# Reading an Interface Through Its Variants: A Helical Minibinder on a Gene Transfer Agent Family Protein

The target was a bacterial gene transfer agent family protein, possibly one domain of it. Every structure and every outcome described here was computed, not measured, and any of them could be mistaken.

Target sequence: MANKAKGIVKLNGDYSLRYTTNALVELEDAIGLTLPEILVRFERGGLGFKAIRTIVWAGLLHQFDNGDGTYDITQKEVGDLIDELGFEAVIEKAATALESAFPQSENKPNRETRRQGIEKN

The binder was a 67-residue minibinder.

Starting design: MLKEKAAELMLKILALELRLAAAELSGGKKSYGPTGNPEIDMRTAREDYERDRRELEEVLAEEAAAQ

Its first helix lay along a mostly greasy surface of the target. Binder Leu11 packed against target Leu24 and Phe102, Leu14 against Leu39 and Leu98, and Leu18 against Leu47, Ile55, Ile91, Ala94 and Ala95. Ala15 sat close to Ala95, Leu98 and Glu99. Charged contacts framed this core: binder Arg19 formed salt bridges with target Glu92 and Glu99, while Arg53, on the second helix, paired with Glu43. This design was the first reference.

## 1. Changes at Glu4, Leu14 and Ala22

The variant carried alanine in place of Glu4, phenylalanine in place of Leu14 and lysine in place of Ala22. Predicted affinity fell sharply, and the reference stood. Glu4 had no steady contact, but Leu14 had packed on target Leu39 and Leu98, and Ala22 on Ile91. The variant's modelled position was too uncertain to read new contacts. Phenylalanine's bulk and lysine's charge may both have suited these greasy contacts poorly; the combination cannot separate them.

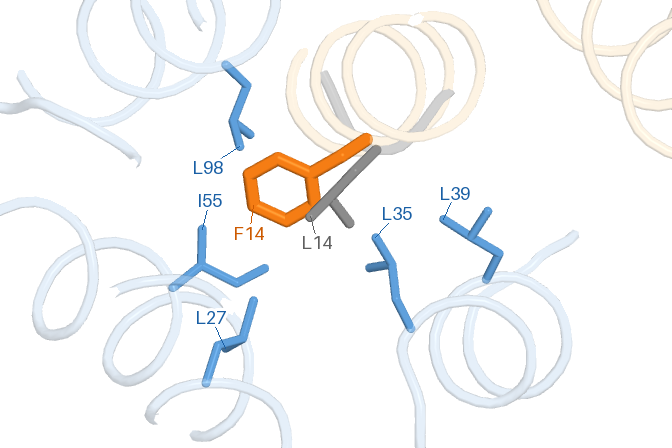
Phenylalanine in place of Leu14, laid onto the earlier design's pose, near target Leu39 and Leu98; old side chain gray, new one orange, target residues blue. The close-ups each come from a single predicted structure, whose polar contacts are dashed; the text follows the consensus of the predictions, so the two can differ.

## 2. Changes at Leu11, Ile13 and Leu14

Here glutamate stood in place of Leu11, arginine in place of Ile13 and phenylalanine in place of Leu14. The result was a large predicted loss, so the reference was kept. Leu11 had packed on target Leu24 and Phe102, and both Ile13 and Leu14 on Leu39. No dependable placement emerged for the variant. A likely reason is that two charged side chains replaced greasy ones facing a greasy surface.

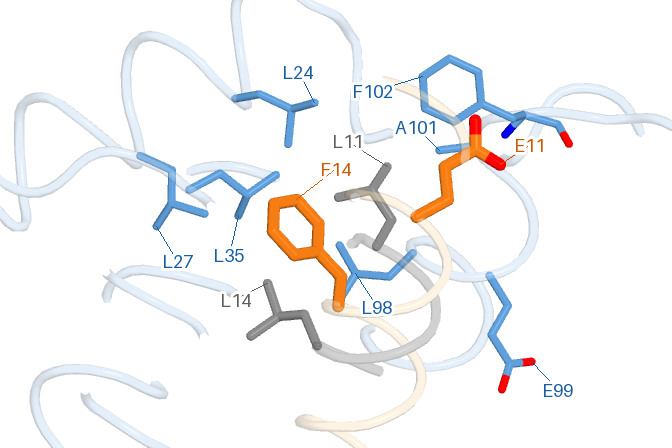
Glutamate in place of Leu11 and phenylalanine in place of Leu14, laid onto the earlier pose, near target Leu24, Leu98 and Phe102.

## 3. Changes at Leu14, Ala22 and Tyr32

This variant had alanine in place of Leu14, lysine in place of Ala22 and histidine in place of Tyr32. Again predicted affinity dropped by a wide margin, leaving the reference unchanged. The old Leu14 had filled space beside target Leu39 and Leu98, Ala22 had met Ile91, and Tyr32, in the loop, had packed on Glu88. The model gave no reliable replacement contacts. Alanine probably filled too little of the space at position 14, though the other two changes may have contributed.

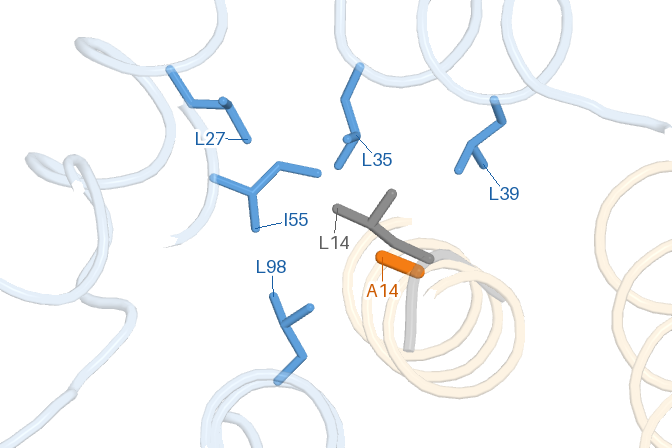
Alanine in place of Leu14, laid onto the earlier pose, near target Leu39, Ile55 and Leu98.

## 4. Changes at Ala7, Leu11 and Leu14

Glycine in place of Ala7, phenylalanine in place of Leu11 and arginine in place of Leu14 were introduced together. The variant ranked far below the reference in predicted affinity and was set aside. Ala7 and Leu11 had both touched target Phe102, with Leu11 also reaching Leu24; Leu14 had packed on Leu39 and Leu98. How the variant would sit could not be modelled with confidence. Arginine's charge among those leucines is a plausible cause, but not an isolated one.

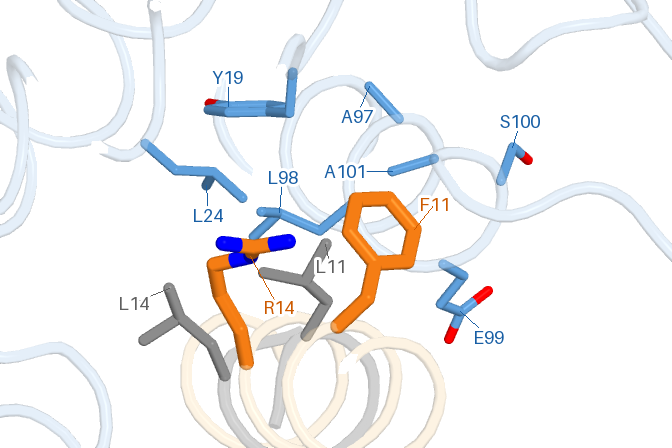
Arginine in place of Leu14 and phenylalanine in place of Leu11, laid onto the earlier pose, near target Leu24 and Leu98.

## 5. Changes at Leu14, Glu17 and Leu25

The next variant placed methionine in place of Leu14, glutamine in place of Glu17 and isoleucine in place of Leu25. Predicted affinity rose plainly, and this variant became the new reference. Where Leu14 had touched target Leu39 and Leu98, Met14 also reached Leu27, Phe42 and Ile55. Gln17 kept company with Leu39 through a side-chain hydrogen bond to its backbone, and packed on Phe42. Ile25 held Phe87 but gave up Phe49. Elsewhere, binder Tyr49 gained a hydrogen bond to Glu43, while Leu18 lost Ile91. Methionine's long, flexible, greasy side chain may explain the wider packing, although credit for the gain is shared.

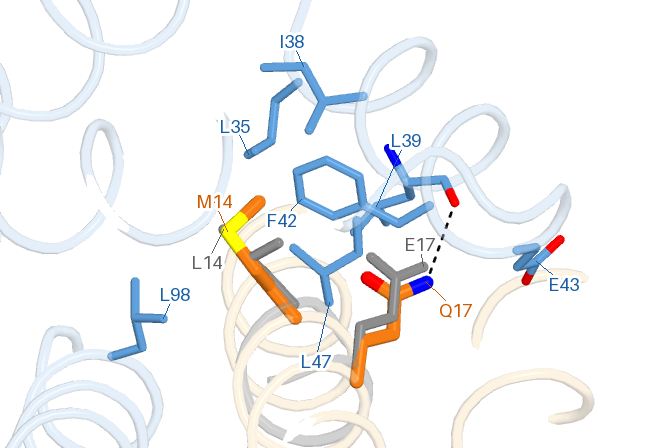
Methionine in place of Leu14 and glutamine in place of Glu17, near target Leu39, Phe42 and Leu98.

## 6. Changes at Glu8, Ala22 and Arg53

Tryptophan in place of Glu8, lysine in place of Ala22 and glycine in place of Arg53 made up this variant. It brought a severe predicted loss, and the reference from the previous trial remained. Glu8 had packed on target Phe102, Ala22 on Ile91, and Arg53 had formed a salt bridge with Glu43. The variant's contacts could not be resolved. Glycine has no side chain with which to pair with Glu43, which may be part of the loss.

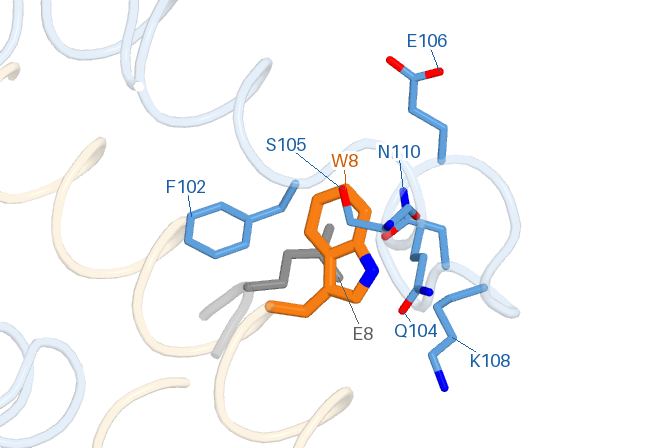
Tryptophan in place of Glu8, near target Phe102 and Gln104.

## 7. Changes at Leu11, Ala15 and Arg53

Methionine in place of Leu11, valine in place of Ala15 and glutamate in place of Arg53 were tried next. Predicted affinity fell heavily; the reference did not change. In that reference, Leu11 packed on target Leu24, Leu35, Leu98 and Phe102, and Ala15 on Ala95 and Glu99. With the variant's pose in doubt, its new contacts are unknown. The clearest suspect is Glu53, whose negative charge would have faced the like charge of Glu43.

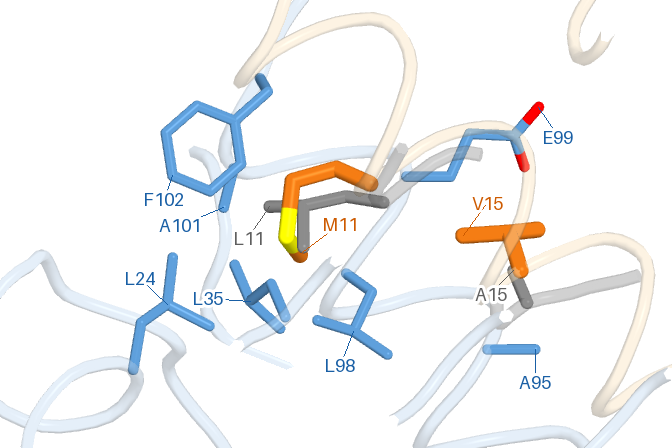
Methionine in place of Leu11 and valine in place of Ala15, near target Leu24, Ala95, Leu98 and Phe102.

## 8. Changes at Leu20, Ala21 and Ala22

This variant combined isoleucine in place of Leu20, histidine in place of Ala21 and leucine in place of Ala22. It showed a clear predicted gain and replaced the reference. Position 20 had no steady target contact before or after, and His21 packed on target Leu47 as Ala21 had. Position 22 changed most: Ala22 had met only Ile91, whereas Leu22 packed on Phe87, Glu88, Ile91 and Glu92. Leu18 also regained Ile91. The larger greasy side chain at 22 probably helped, but it was not tested alone.

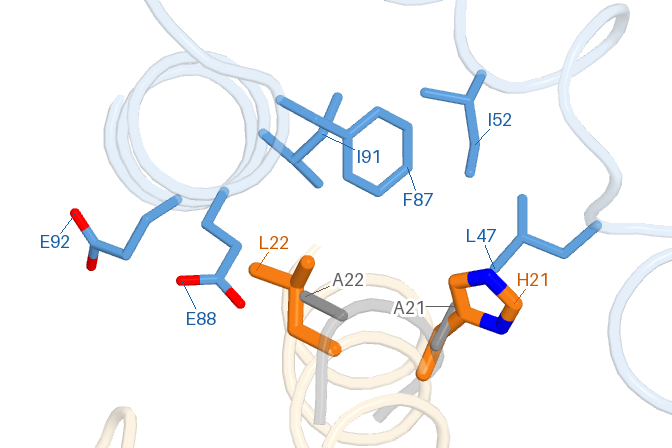
Leucine in place of Ala22 and histidine in place of Ala21, near target Leu47, Phe87, Glu88 and Ile91.

## 9. Changes at Ala15, Tyr32 and Arg53

Leucine in place of Ala15, asparagine in place of Tyr32 and proline in place of Arg53 came together here. A large predicted loss followed, and the reference was retained. Ala15 had packed on target Ala95 and Glu99, Tyr32 had hydrogen-bonded to Glu88 and packed on Glu92, and Arg53 had paired with Glu43. None of these could be traced reliably in the variant. Proline's lack of charge would have removed the Glu43 salt bridge, a probable contributor.

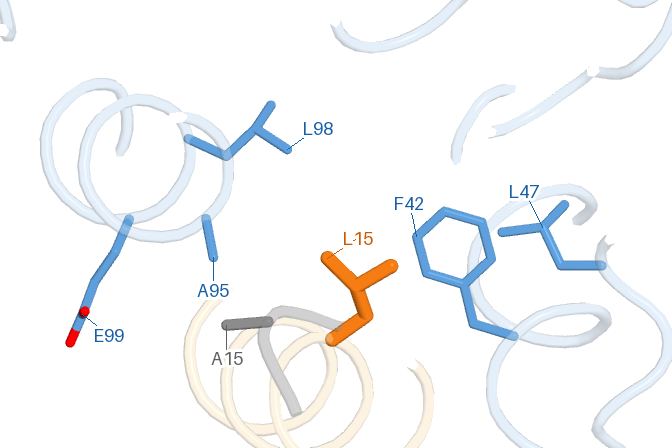
Leucine in place of Ala15, near target Ala95, Leu98 and Glu99.

## 10. Changes at Ala15, Arg19 and Glu62

The variant held glutamine in place of Ala15, lysine in place of Arg19 and aspartate in place of Glu62. Its predicted affinity was far lower, so the reference carried on. Glu62 had touched nothing steadily. Arg19, however, had bridged target Glu92 and Glu99, packed on Ala95 and hydrogen-bonded to Thr96. The variant yielded no trustworthy arrangement. Since lysine keeps the positive charge, charge alone does not explain the result; the larger, polar Gln15 beside Ala95 may have mattered.

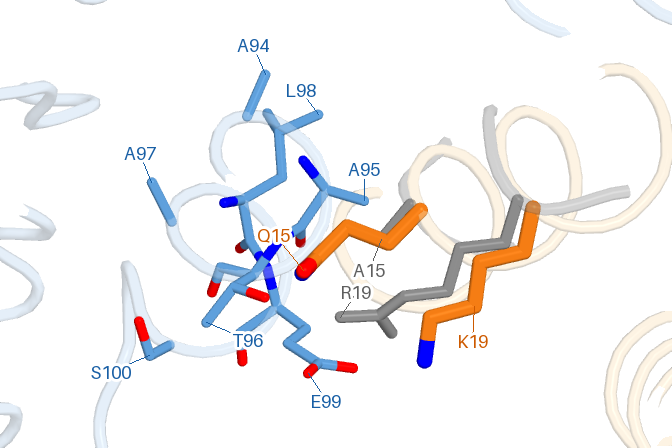
Glutamine in place of Ala15 and lysine in place of Arg19, laid onto the earlier pose, near target Ala95, Thr96 and Glu99.

## 11. Changes at Lys5, Leu11 and Gln17

Serine in place of Lys5, arginine in place of Leu11 and arginine in place of Gln17 were examined. Predicted affinity collapsed relative to the reference, which stayed in place. Lys5 had no steady contact. Leu11 had packed on target Leu24, Leu98 and Phe102, and Gln17 had bonded to the backbone of Leu39 and packed on Phe42. The modelled pose was too unsure to show what replaced them. Charge introduced at the greasy Leu11 site is a reasonable explanation.

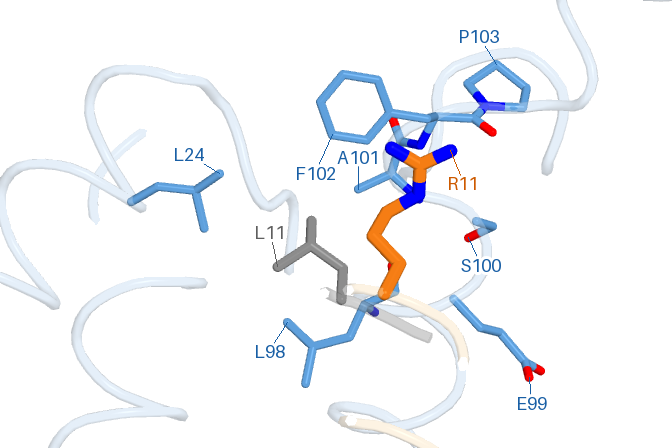
Arginine in place of Leu11, laid onto the earlier pose, near target Leu24, Leu98 and Phe102.

## 12. Changes at Gln17, Glu58 and Glu62

With glutamate in place of Gln17, proline in place of Glu58 and aspartate in place of Glu62, the variant ranked worse in predicted affinity, a plain loss but not a collapse. The reference was unchanged. This time the contacts were readable. Glu17 still packed on target Phe42 but lost the hydrogen bond to Leu39's backbone. Tyr49 lost its bond to Glu43, while Arg53 gained contacts with Leu39. Positions 58 and 62 touched nothing steadily in either design. The lost hydrogen bonds may account for the decline.

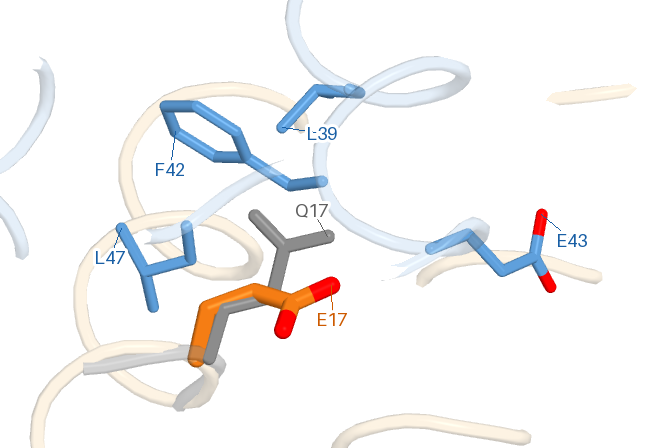
Glutamate in place of Gln17, near target Leu39, Phe42 and Glu43.

## 13. Changes at Arg19, Leu22 and Lys30

Tyrosine in place of Arg19, asparagine in place of Leu22 and arginine in place of Lys30 formed this variant. The prediction was a steep loss, and the reference held. Arg19 had bridged target Glu92 and Glu99, Leu22 had packed on Phe87, Glu88, Ile91 and Glu92, and Lys30 had bridged Glu88. No confident contacts replaced them. Tyrosine lacks the positive charge that had answered two glutamates, a likely part of the cost.

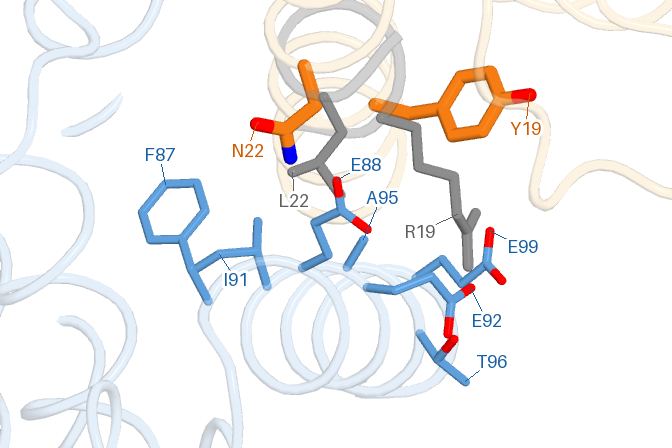
Asparagine in place of Leu22 and tyrosine in place of Arg19, laid onto the earlier pose, near target Phe87, Ile91, Glu92 and Glu99.

## 14. Changes at Leu11, Leu56 and Glu62

Glutamine in place of Leu11, isoleucine in place of Leu56 and asparagine in place of Glu62 were combined. Predicted affinity again fell far, and the reference was kept. Leu56 had made only marginal contact with target Leu39, and Glu62 none that lasted. Leu11 was the substantial contact, packed on Leu24, Leu98 and Phe102. The variant could not be placed reliably. Glutamine's polarity was probably unwelcome there.

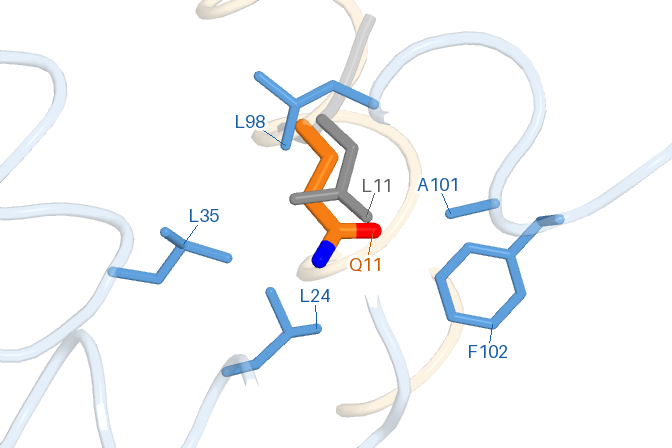
Glutamine in place of Leu11, laid onto the earlier pose, near target Leu24, Leu98 and Phe102.

## 15. Changes at Lys12, Ser26 and Gly27

Arginine in place of Lys12, arginine in place of Ser26 and isoleucine in place of Gly27 gave a predicted gain, and the variant became the reference. Lys12 had only grazed target Glu99 and Gln104, and Arg12 had no steady contact. Ile27, like Gly27, touched nothing steadily. Arg26, where serine had been idle, formed a salt bridge with Glu88. Lys29 gained a bridge to the same residue as Lys30 lost one, and Leu22 gave up Phe87 and Ile91. The new charge pairing at 26 may have helped, though the three changes were not separated.

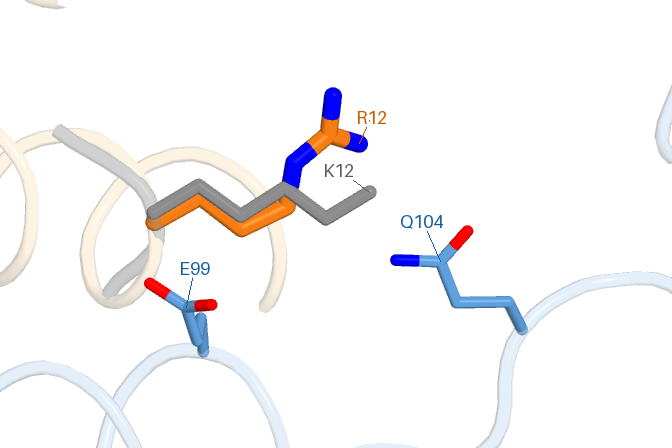
Arginine in place of Lys12, near target Glu99 and Gln104.

## 16. Changes at Lys5, Ala7 and Glu24

Arginine in place of Lys5, leucine in place of Ala7 and methionine in place of Glu24 left predicted affinity about level, and the reference was not replaced. Leu7 packed on target Phe102, just as Ala7 had. Positions 5 and 24 made no steady contact in either design. The unchanged contacts fit the unchanged outcome.

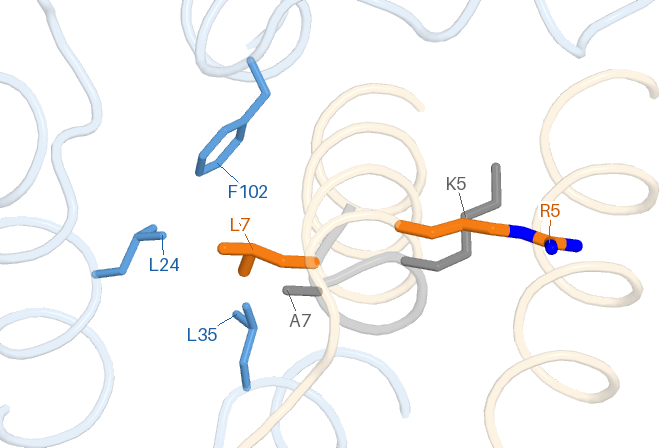
Leucine in place of Ala7 and arginine in place of Lys5, near target Leu24, Leu35 and Phe102.

## The final design

The overall best was the variant from trial 15, with a large predicted gain over the starting design.

Final design: MLKEKAAELMLRIMALQLRIHLAEIRIGKKSYGPTGNPEIDMRTAREDYERDRRELEEVLAEEAAAQ

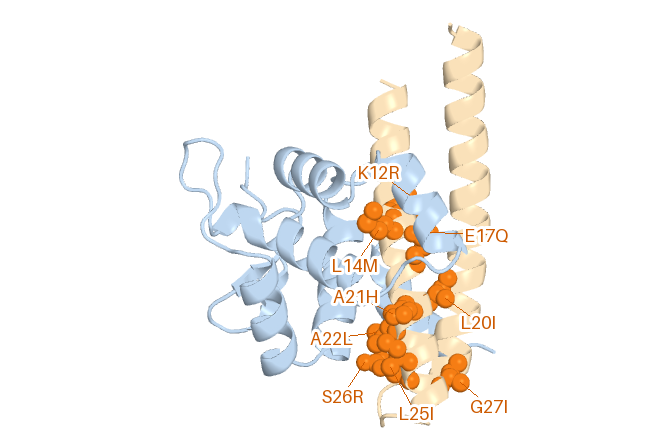
The whole final complex, target pale blue and binder pale orange, with side chains that differ from the start shown as orange spheres.

## What this target wants from a binder

The predictions favored a greasy helix face with charges at its edges. Position 11 carried leucine against target Leu24, Leu98 and Phe102; glutamate, arginine, glutamine, phenylalanine and methionine all appeared in variants that lost heavily, always alongside other changes. At position 14, flexible, greasy methionine was favored near Leu39 and Leu98, while phenylalanine, alanine and arginine featured only in losses. Position 15 favored small alanine beside Ala95; valine, leucine and glutamine each came with large losses. At position 22, leucine accompanied a gain, whereas lysine and asparagine did not.

Around that core, the predictions favored positive charge facing the target's glutamates: Arg19 toward Glu92 and Glu99, Arg26 toward Glu88, and Arg53 toward Glu43. Lysine at 19 also fell in a losing variant, so charge may not be enough there. Glycine, glutamate and proline at 53 all came with losses. Position 17 favored neutral, polar glutamine, which could bond to Leu39's backbone; glutamate and arginine accompanied losses. The designs to avoid, on this evidence, put charge into the greasy center, bulk beside Ala95, or negative charge opposite Glu43. Because changes arrived in groups, these remain predicted preferences, not proven rules.